# Substitutions in an antibody Fv against a Cuscuta HMA domain-containing protein

The starting design is an antibody Fv modelled against a strand and neighbouring helix of an HMA domain-containing protein from Cuscuta sect. Cleistogrammica.

Target: MSNHEVCGMEMRINLDCPACCKKMDRILLRMKEIEKRKIDGKNNMVVVCGRFDYAEVAIKIRKKMRRRVEILDVQMFTAQPE

Starting design: VH: EVQLVQSGAEVKKPGESLKISCKGSGYRLPGYFVGWVRQMPGKGLEWMGVIFPGDSDIRYSPSFQGQVTISADKSISTAYLQWSSLKASDTAMYYCARVRIILDEDGISYVADVWGKGTTVTVSS VL: QSVLTQPPSASGTPGQRVTISCSGSSSNIGAGDVYWYQQLPGTAPKLFIYRNNERPSGVPDRFSGSKSGTSASLAISGLRSEDEADYYCAAGDSSTNGNVFGTGTKVTVL

A model of the two together, with the target as the first chain:
Amino acid sequence: MSNHEVCGMEMRINLDCPACCKKMDRILLRMKEIEKRKIDGKNNMVVVCGRFDYAEVAIKIRKKMRRRVEILDVQMFTAQPE
Amino acid sequence: EVQLVQSGAEVKKPGESLKISCKGSGYRLPGYFVGWVRQMPGKGLEWMGVIFPGDSDIRYSPSFQGQVTISADKSISTAYLQWSSLKASDTAMYYCARVRIILDEDGISYVADVWGKGTTVTVSS
Amino acid sequence: QSVLTQPPSASGTPGQRVTISCSGSSSNIGAGDVYWYQQLPGTAPKLFIYRNNERPSGVPDRFSGSKSGTSASLAISGLRSEDEADYYCAAGDSSTNGNVFGTGTKVTVL
């Protein structure tokens, strides 16, 4: 499999404390399918990007964080050589 | 005010193709999925599937996989439901709905919080 | 095919309490939240109960929901003639990776 679809996913999840933000960061860092991440604890927002099935990633995050996750946006695009 | 405007009633013969539409208005995308629900005459609600209007993913209920095509055009905020060859058993009311996908504890919820008024499809010999 | 089982009908006189059961499995109700929809005759369904027991804005407080194990219940207290409708439970189902509706209950006001 050469270059194929890259998934960007935006999620809402309660990150009401600094420890929750740190836990989220550790979880995402260990998920090899996630190539880029952005955690916005103030707005309860997490964005992830990589080569993954968005539902599987959302389920993993929900299970590891043990918190409700709402999928807000999913975008698929083909990665291009740069 | 959020609205889903569905295309008008259809009367068709078996074997004909059909594409019906569901246009969103009065809200800003993104972040919403569009679901399709069938209700046969005198029967209950049946989940058909869900799509994100940006063409990202289509999730069919198993009994509808391969039976219909769900599609979308994000540029005009419109989702579609399509048959290549209608059967008399396709006679039903078809609803579209705005769906929020929420993952809680051990489950996934598909919350249809805004509904279209439905499109009646009649397929008769 | 997964389906949530509801009684086909329920009835009461004005002012009475009516309850509607919704029976599922560990793959749906046992694993997640339950939602309820009201469908008035000739109209589209409307979300009536959010996340087992929460009411969206505009839904009267005489409607209440509950969940226990693999079952859920909708209660209508102080039954009124305008409550005559079909009621559907719904839940996500992990075995199909999709939504599943109940079989529906027609509520009649006598």

Numbering is sequential along each chain. Antibody residues are marked heavy or light; unmarked residues belong to the target. All structures and binding changes here are computational predictions, not observations.

In CDR-H3, heavy Ile101 and heavy Leu103 pair backbone to backbone with Ile71 and Val69. Heavy Arg100 forms a salt bridge with Glu70, while heavy Asp104 and light Asp33 both pair with Arg68. Heavy Phe33 rests against Tyr54 and Ile71.

## Round 1: heavy G31E/L103Y

Heavy Gly31 grazes Asp73, and heavy Leu103 nestles among Ala58, Ile59, Arg62, Val69 and Ile71. Predicted affinity decreases. No reliable pose emerges; tyrosine may be too bulky there, but either substitution could be responsible.

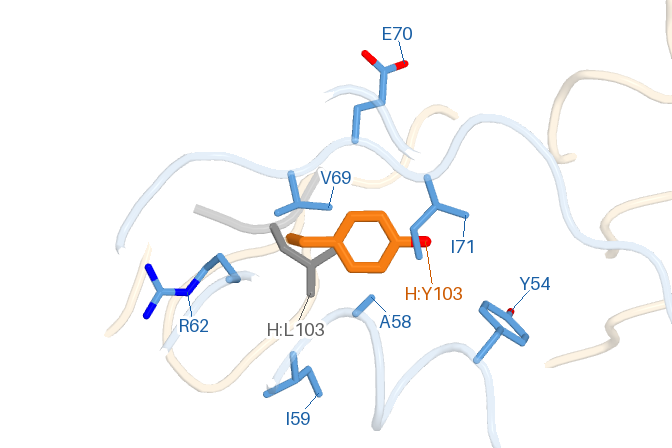
Heavy L103Y overlaid on the parent's pose near Ala58, Ile59 and Arg62, with the old side chain gray, the new orange and target residues blue. In every panel, a dashed line is a polar contact in that particular model; some don't hold up in repeat predictions, and the text doesn't count them.

## Round 2: heavy I102V/V111K

Heavy Ile102 lies against Arg68 and Glu70, while heavy Val111 has no lasting contact. Computed binding goes up sharply, and this becomes the parent. Heavy Val102 keeps the same partners, heavy Lys111 forms a salt bridge with Glu70 despite nearby Arg12, and heavy Arg100 settles against Glu70 and Leu72. The added charge pair plausibly helps, though neither substitution is tested alone.

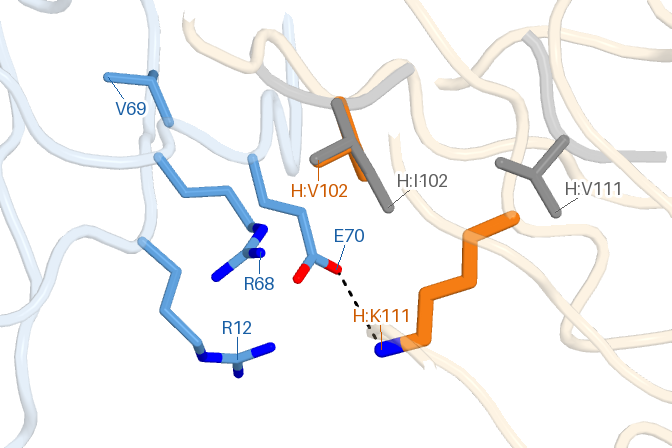
Heavy I102V/V111K beside Arg12, Arg68 and Glu70.

## Round 3: heavy R100H/I101F/V102T/E105Y

Heavy Arg100 and heavy Val102 contact Glu70, heavy Ile101 bonds to Ile71, and heavy Glu105 brushes Arg62. The variant is a far poorer predicted binder. Its placement is uncertain, perhaps because the strand-pairing segment is disturbed.

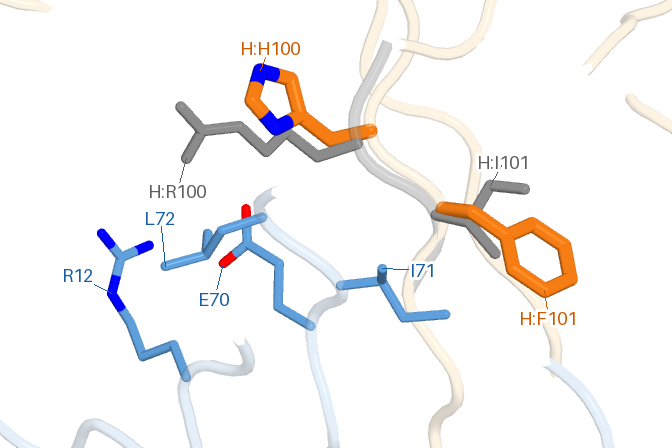
Heavy R100H/I101F near Glu70, Ile71 and Leu72.

## Round 4: heavy G31D/G54P/I101T and light N52R

In this parent, heavy Gly31 hydrogen-bonds to Asp73 and Val74, and heavy Ile101 to Ile71. Heavy Gly54 skims Met76, as light Asn52 does Arg68. Predicted affinity decreases greatly. Without a dependable pose, the cause remains open.

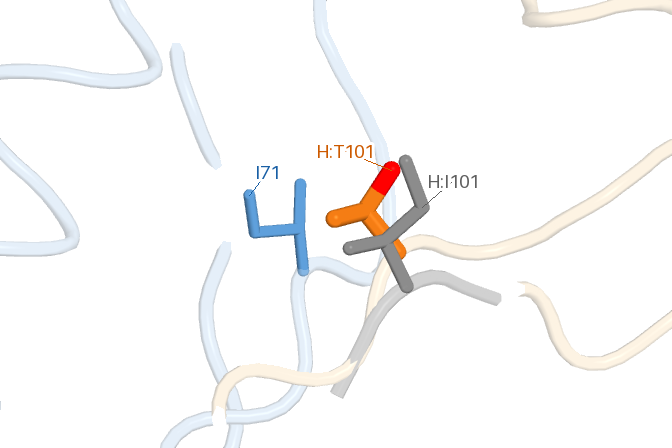
Heavy I101T next to Ile71.

## Round 5: heavy R59K/I101L/L103K/E105Y

Heavy Ile101 and heavy Leu103 hold the target strand, the latter also touching the helix. Heavy Glu105 just reaches Arg62, and heavy Arg59 lacks a stable partner. Computed binding goes down steeply. The pose is unresolved, but placing lysine against nonpolar Ala58 and Ile59 could be costly.

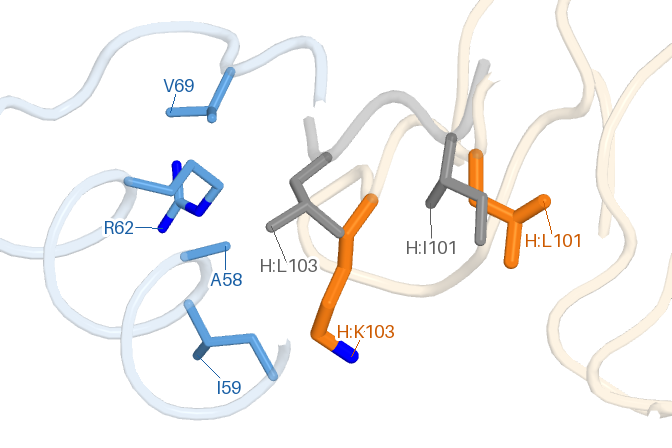
Heavy I101L/L103K overlaid on the parent's pose near Ala58, Ile59 and Val69.

## Round 6: heavy G31Y/R100T/I101V/K111V

Heavy Arg100 and heavy Lys111 both pair with Glu70; heavy Gly31 and heavy Ile101 bond to the strand through their backbones. The result is far inferior by the score. Heavy Tyr31 meets Gln75 and heavy Val101 retains Ile71, but both Glu70 salt bridges vanish, which probably contributes.

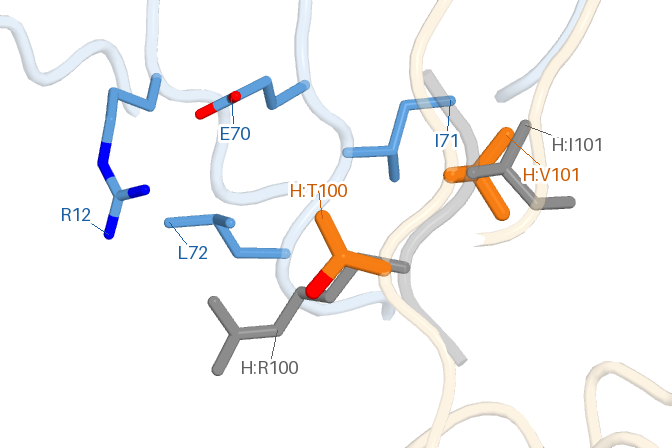
Heavy R100T/I101V with Arg12, Glu70 and Ile71.

## Round 7: heavy G31K

The backbone of heavy Gly31, in CDR-H1, bonds to Asp73 and Val74. Lysine is expected to reduce affinity. It leans on Asp73 without forming a salt bridge, and both hydrogen bonds disappear, suggesting that glycine permits a close backbone approach.

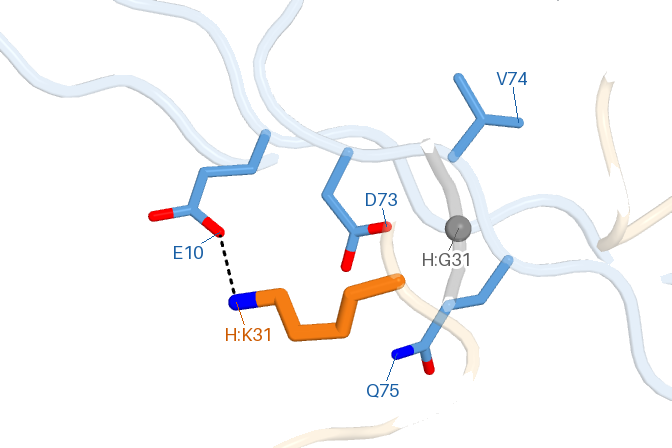
Heavy G31K beside Asp73 and Val74.

## Round 8: light D33M

Light Asp33, in CDR-L1, forms a salt bridge with Arg68. Computed binding goes down. Methionine still touches Arg68 but cannot offset its charge, the likely reason.

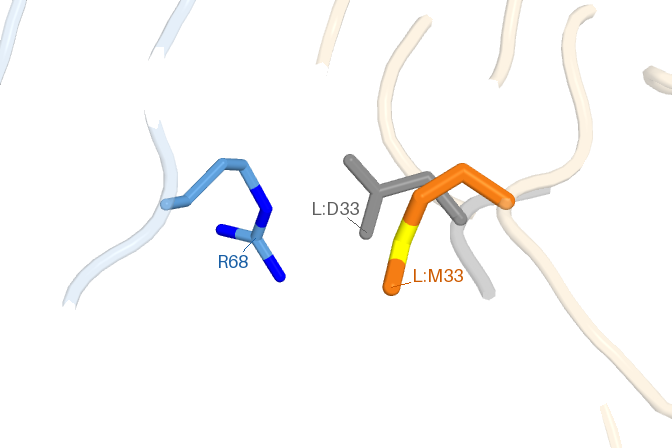
Light D33M beside Arg68.

## Round 9: heavy F33I

Heavy Phe33, in CDR-H1, rests on Tyr54. The variant is a poorer predicted binder. Isoleucine only grazes Ile71, and a new hydrogen bond from heavy Arg100 to the Leu72 backbone apparently cannot replace the aromatic packing.

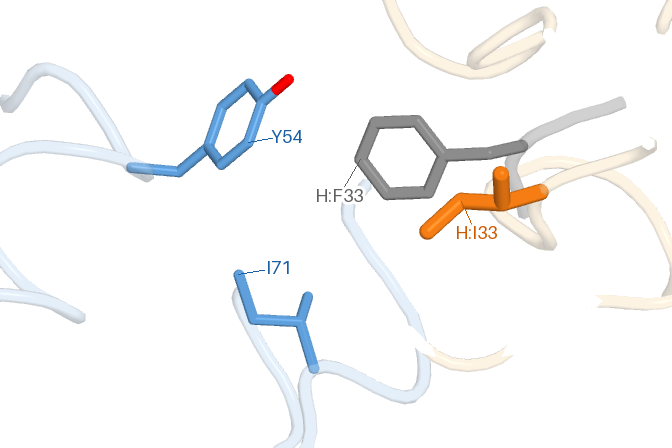
Heavy F33I with Tyr54 and Ile71.

## Round 10: heavy D57I

Heavy Asp57, in CDR-H2, hydrogen-bonds to Tyr54. Predicted affinity increases, giving a new parent. The pose shifts, and isoleucine covers Tyr54, Val74, Gln75 and Met76, while heavy Pro30 and heavy Gly31 engage Leu72. Burying this largely nonpolar patch seems to outweigh losing the salt bridge from heavy Lys111.

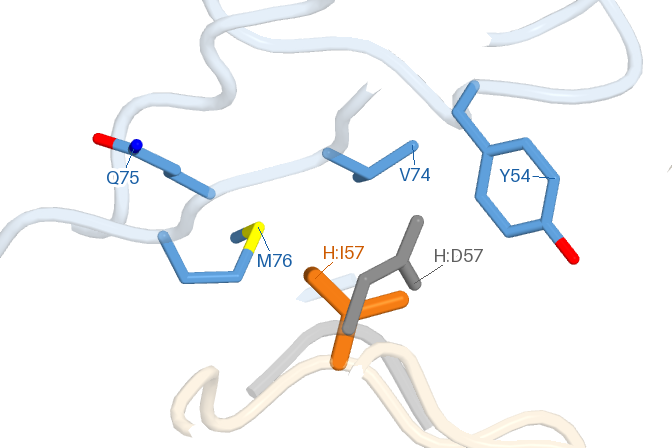
Heavy D57I near Tyr54, Val74 and Met76, with the earlier binder overlaid on the new pose.

## Round 11: heavy I101V

Heavy Ile101 now meets Ile71 through both backbone and side chain. Computed binding goes down sharply. Valine keeps both interactions, so local contacts do not explain the drop. Elsewhere, heavy Pro30 leaves Leu72 and light Asn97 leaves Ala55.

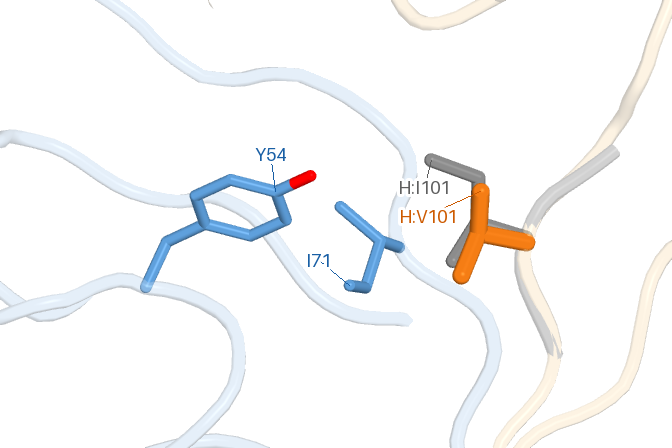
Heavy I101V near Tyr54 and Ile71.

## Round 12: heavy P30Y/G31S/F33N/I101M

Heavy Pro30 and heavy Gly31 contact Leu72, heavy Phe33 covers Ile71 and Val74, and heavy Ile101 holds Ile71. The combination is expected to reduce affinity greatly. In a shifted pose, heavy Ser31 and heavy Asn33 make hydrogen bonds and heavy Met101 reaches Ala55, but heavy Tyr30 is unengaged and heavy Ile57 loses Tyr54 and Val74. The new bonds may compensate poorly for lost packing.

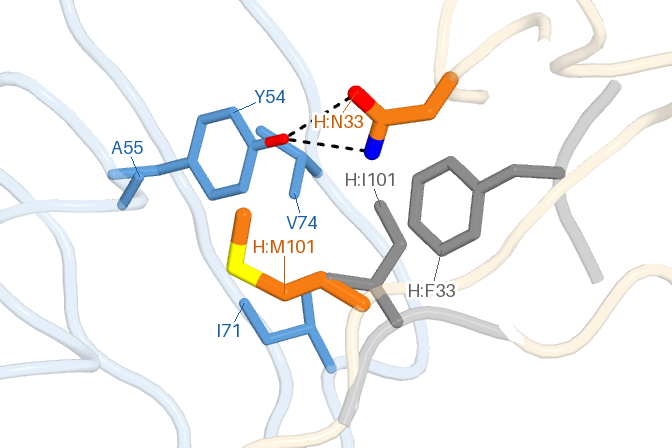
Heavy F33N/I101M among Tyr54, Ala55, Ile71 and Val74.

## Round 13: heavy D104E

Heavy Asp104 pairs with Arg68, and its backbone bonds to Arg62. Predicted affinity decreases steeply. Glutamate keeps the Arg62 bond but yields Arg68 to light Asp33 as the Fv moves, and heavy Gly31 releases Leu72. The longer acid seemingly does not fit this arrangement.

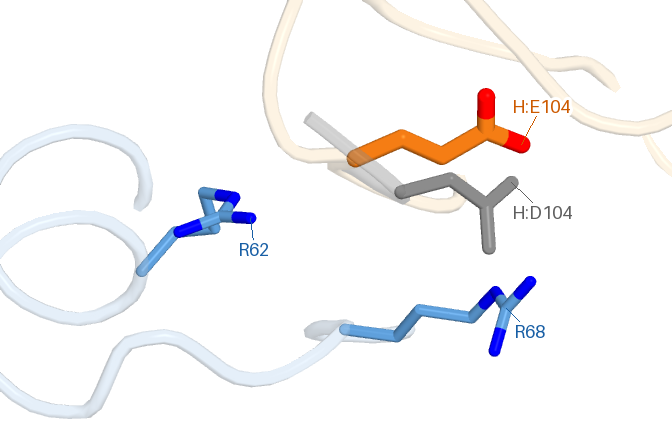
Heavy D104E with Arg62 and Arg68.

## Round 14: heavy L29S/G31S/I57A and light G32S

Heavy Gly31 bonds to Leu72 and heavy Ile57 covers the Tyr54 patch; heavy Leu29 and light Gly32 have no persistent contacts. This is a much poorer predicted binder. The pose changes, with heavy Ser29 bonding to Gln75 and heavy Ser31 to Asp73 and Val74. Heavy Ala57 loses the patch, possibly a cost in this combination.

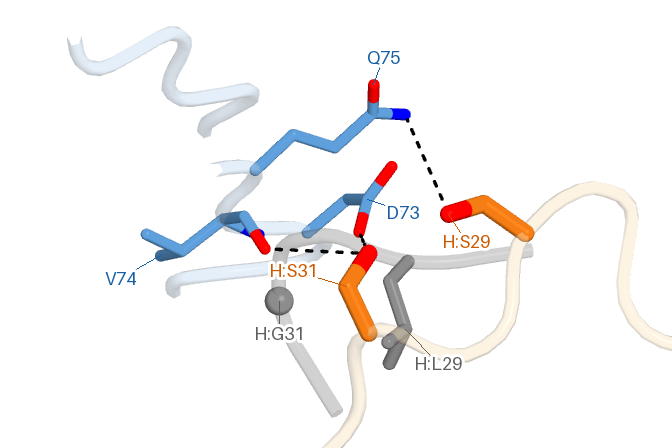
Heavy L29S/G31S near Asp73, Val74 and Gln75, with the earlier binder overlaid on the new pose.

## Round 15: light D33E

Light Asp33 has no stable contact in this parent. The variant is far inferior by the score. Glutamate gains a salt bridge with Arg68, but the Fv shifts, bringing light Arg51 near that like charge and separating heavy Pro30 and heavy Gly31 from Leu72. These costs probably exceed the gain.

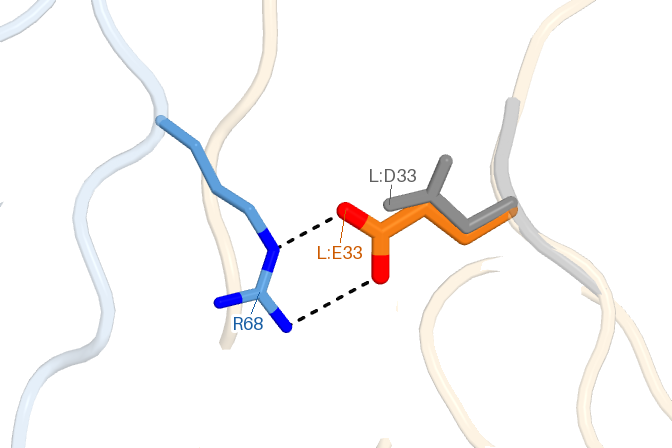
Light D33E beside Arg68, with the earlier binder overlaid on the new pose.

## Round 16: heavy P30T/R100D/I101V/D106F

The original residues contact Leu72, Glu70, Ile71 and Lys63, respectively. Computed binding goes down greatly, and no trustworthy pose results. Heavy I101V is already unfavorable alone, and heavy Asp100 might also repel Glu70.

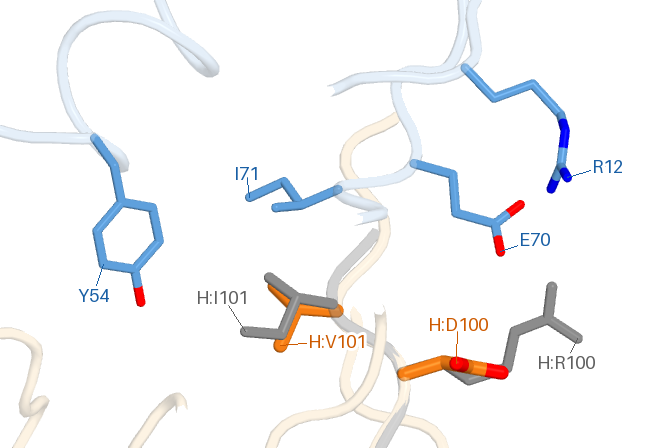
Heavy R100D/I101V near Arg12, Glu70 and Ile71.

## Round 17: heavy R28S/D104L

Heavy Arg28 lacks a regular partner, while heavy Asp104 holds Arg62 and Arg68. Predicted affinity decreases sharply. In the altered pose, heavy Ser28 only brushes Asp73, heavy Leu104 touches Arg68 without neutralizing it, and CDR-H1 contacts with Leu72 lapse. The missing salt bridge may contribute.

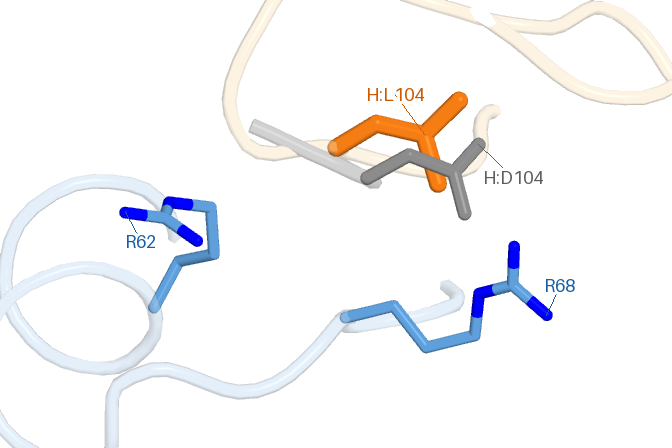
Heavy D104L with Arg62 and Arg68.

## Round 18: heavy R28S/I57A/D104L and light D33E

Heavy Ile57 covers the Tyr54 patch and heavy Asp104 pairs with Arg68; heavy Arg28 and light Asp33 are unengaged. The variant is a better predicted binder and is kept. The Fv repositions: heavy Ser28 hydrogen-bonds to Asp73 and Gln75, heavy Leu104 lies against Arg68, and light Glu33 supplies the salt bridge. Heavy Ala57 makes no lasting contact, but heavy Leu29 reaches Val74, and heavy Phe33 and heavy Pro53 cover Tyr54.

Each substitution appears earlier in a variant with much lower computed binding, so they probably depend on one another. Light Glu33 may replace the charge removed at heavy 104, while the smaller heavy Ala57 may let neighbouring residues close in.

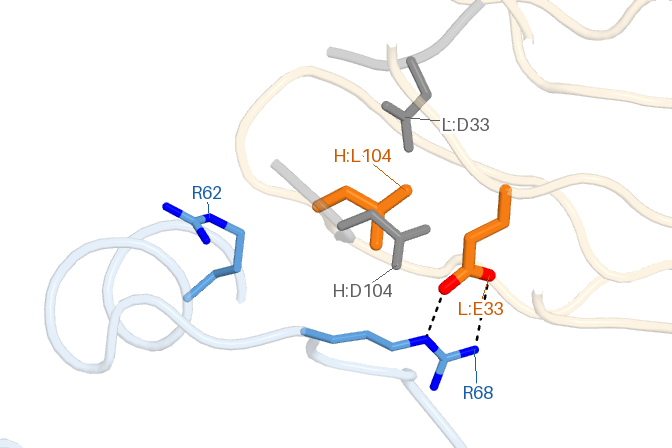
Heavy D104L and light D33E with Arg62 and Arg68.

## Final design: heavy R28S/D57A/I102V/D104L/V111K and light D33E

The round 18 design is the best overall, far superior to the start by the score, and its interface is modelled with confidence.

Final design: VH: EVQLVQSGAEVKKPGESLKISCKGSGYSLPGYFVGWVRQMPGKGLEWMGVIFPGDSAIRYSPSFQGQVTISADKSISTAYLQWSSLKASDTAMYYCARVRIVLLEDGISYKADVWGKGTTVTVSS VL: QSVLTQPPSASGTPGQRVTISCSGSSSNIGAGEVYWYQQLPGTAPKLFIYRNNERPSGVPDRFSGSKSGTSASLAISGLRSEDEADYYCAAGDSSTNGNVFGTGTKVTVL

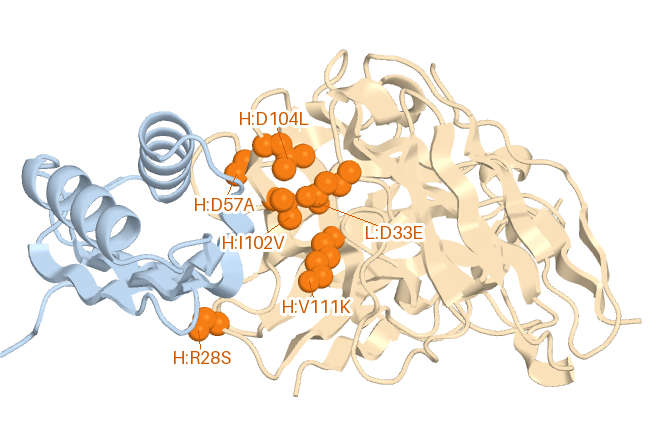
The final complex, with the target pale blue, the binder pale orange and side chains differing from the start as orange spheres.

The predictions favor a CDR-H3 that pairs with the backbone at Val69 and Ile71, with isoleucine at heavy 101 and leucine at heavy 103 against the helix. They favor positive side chains at heavy 100 and 111 facing Glu70, and an acid that reaches Arg68, finally light Glu33. The patch around Tyr54, Val74 and Met76 suits nonpolar cover, including an aromatic ring at heavy 33, while a small polar residue at heavy 28 can engage Asp73 and Gln75.

They argue against lysine at heavy 31, shortening heavy Ile101, and removing an Arg68 salt bridge without a replacement. Even aspartate-to-glutamate substitutions can move the whole Fv, so heavy 104 and light 33 are best evaluated together with the loops covering Tyr54.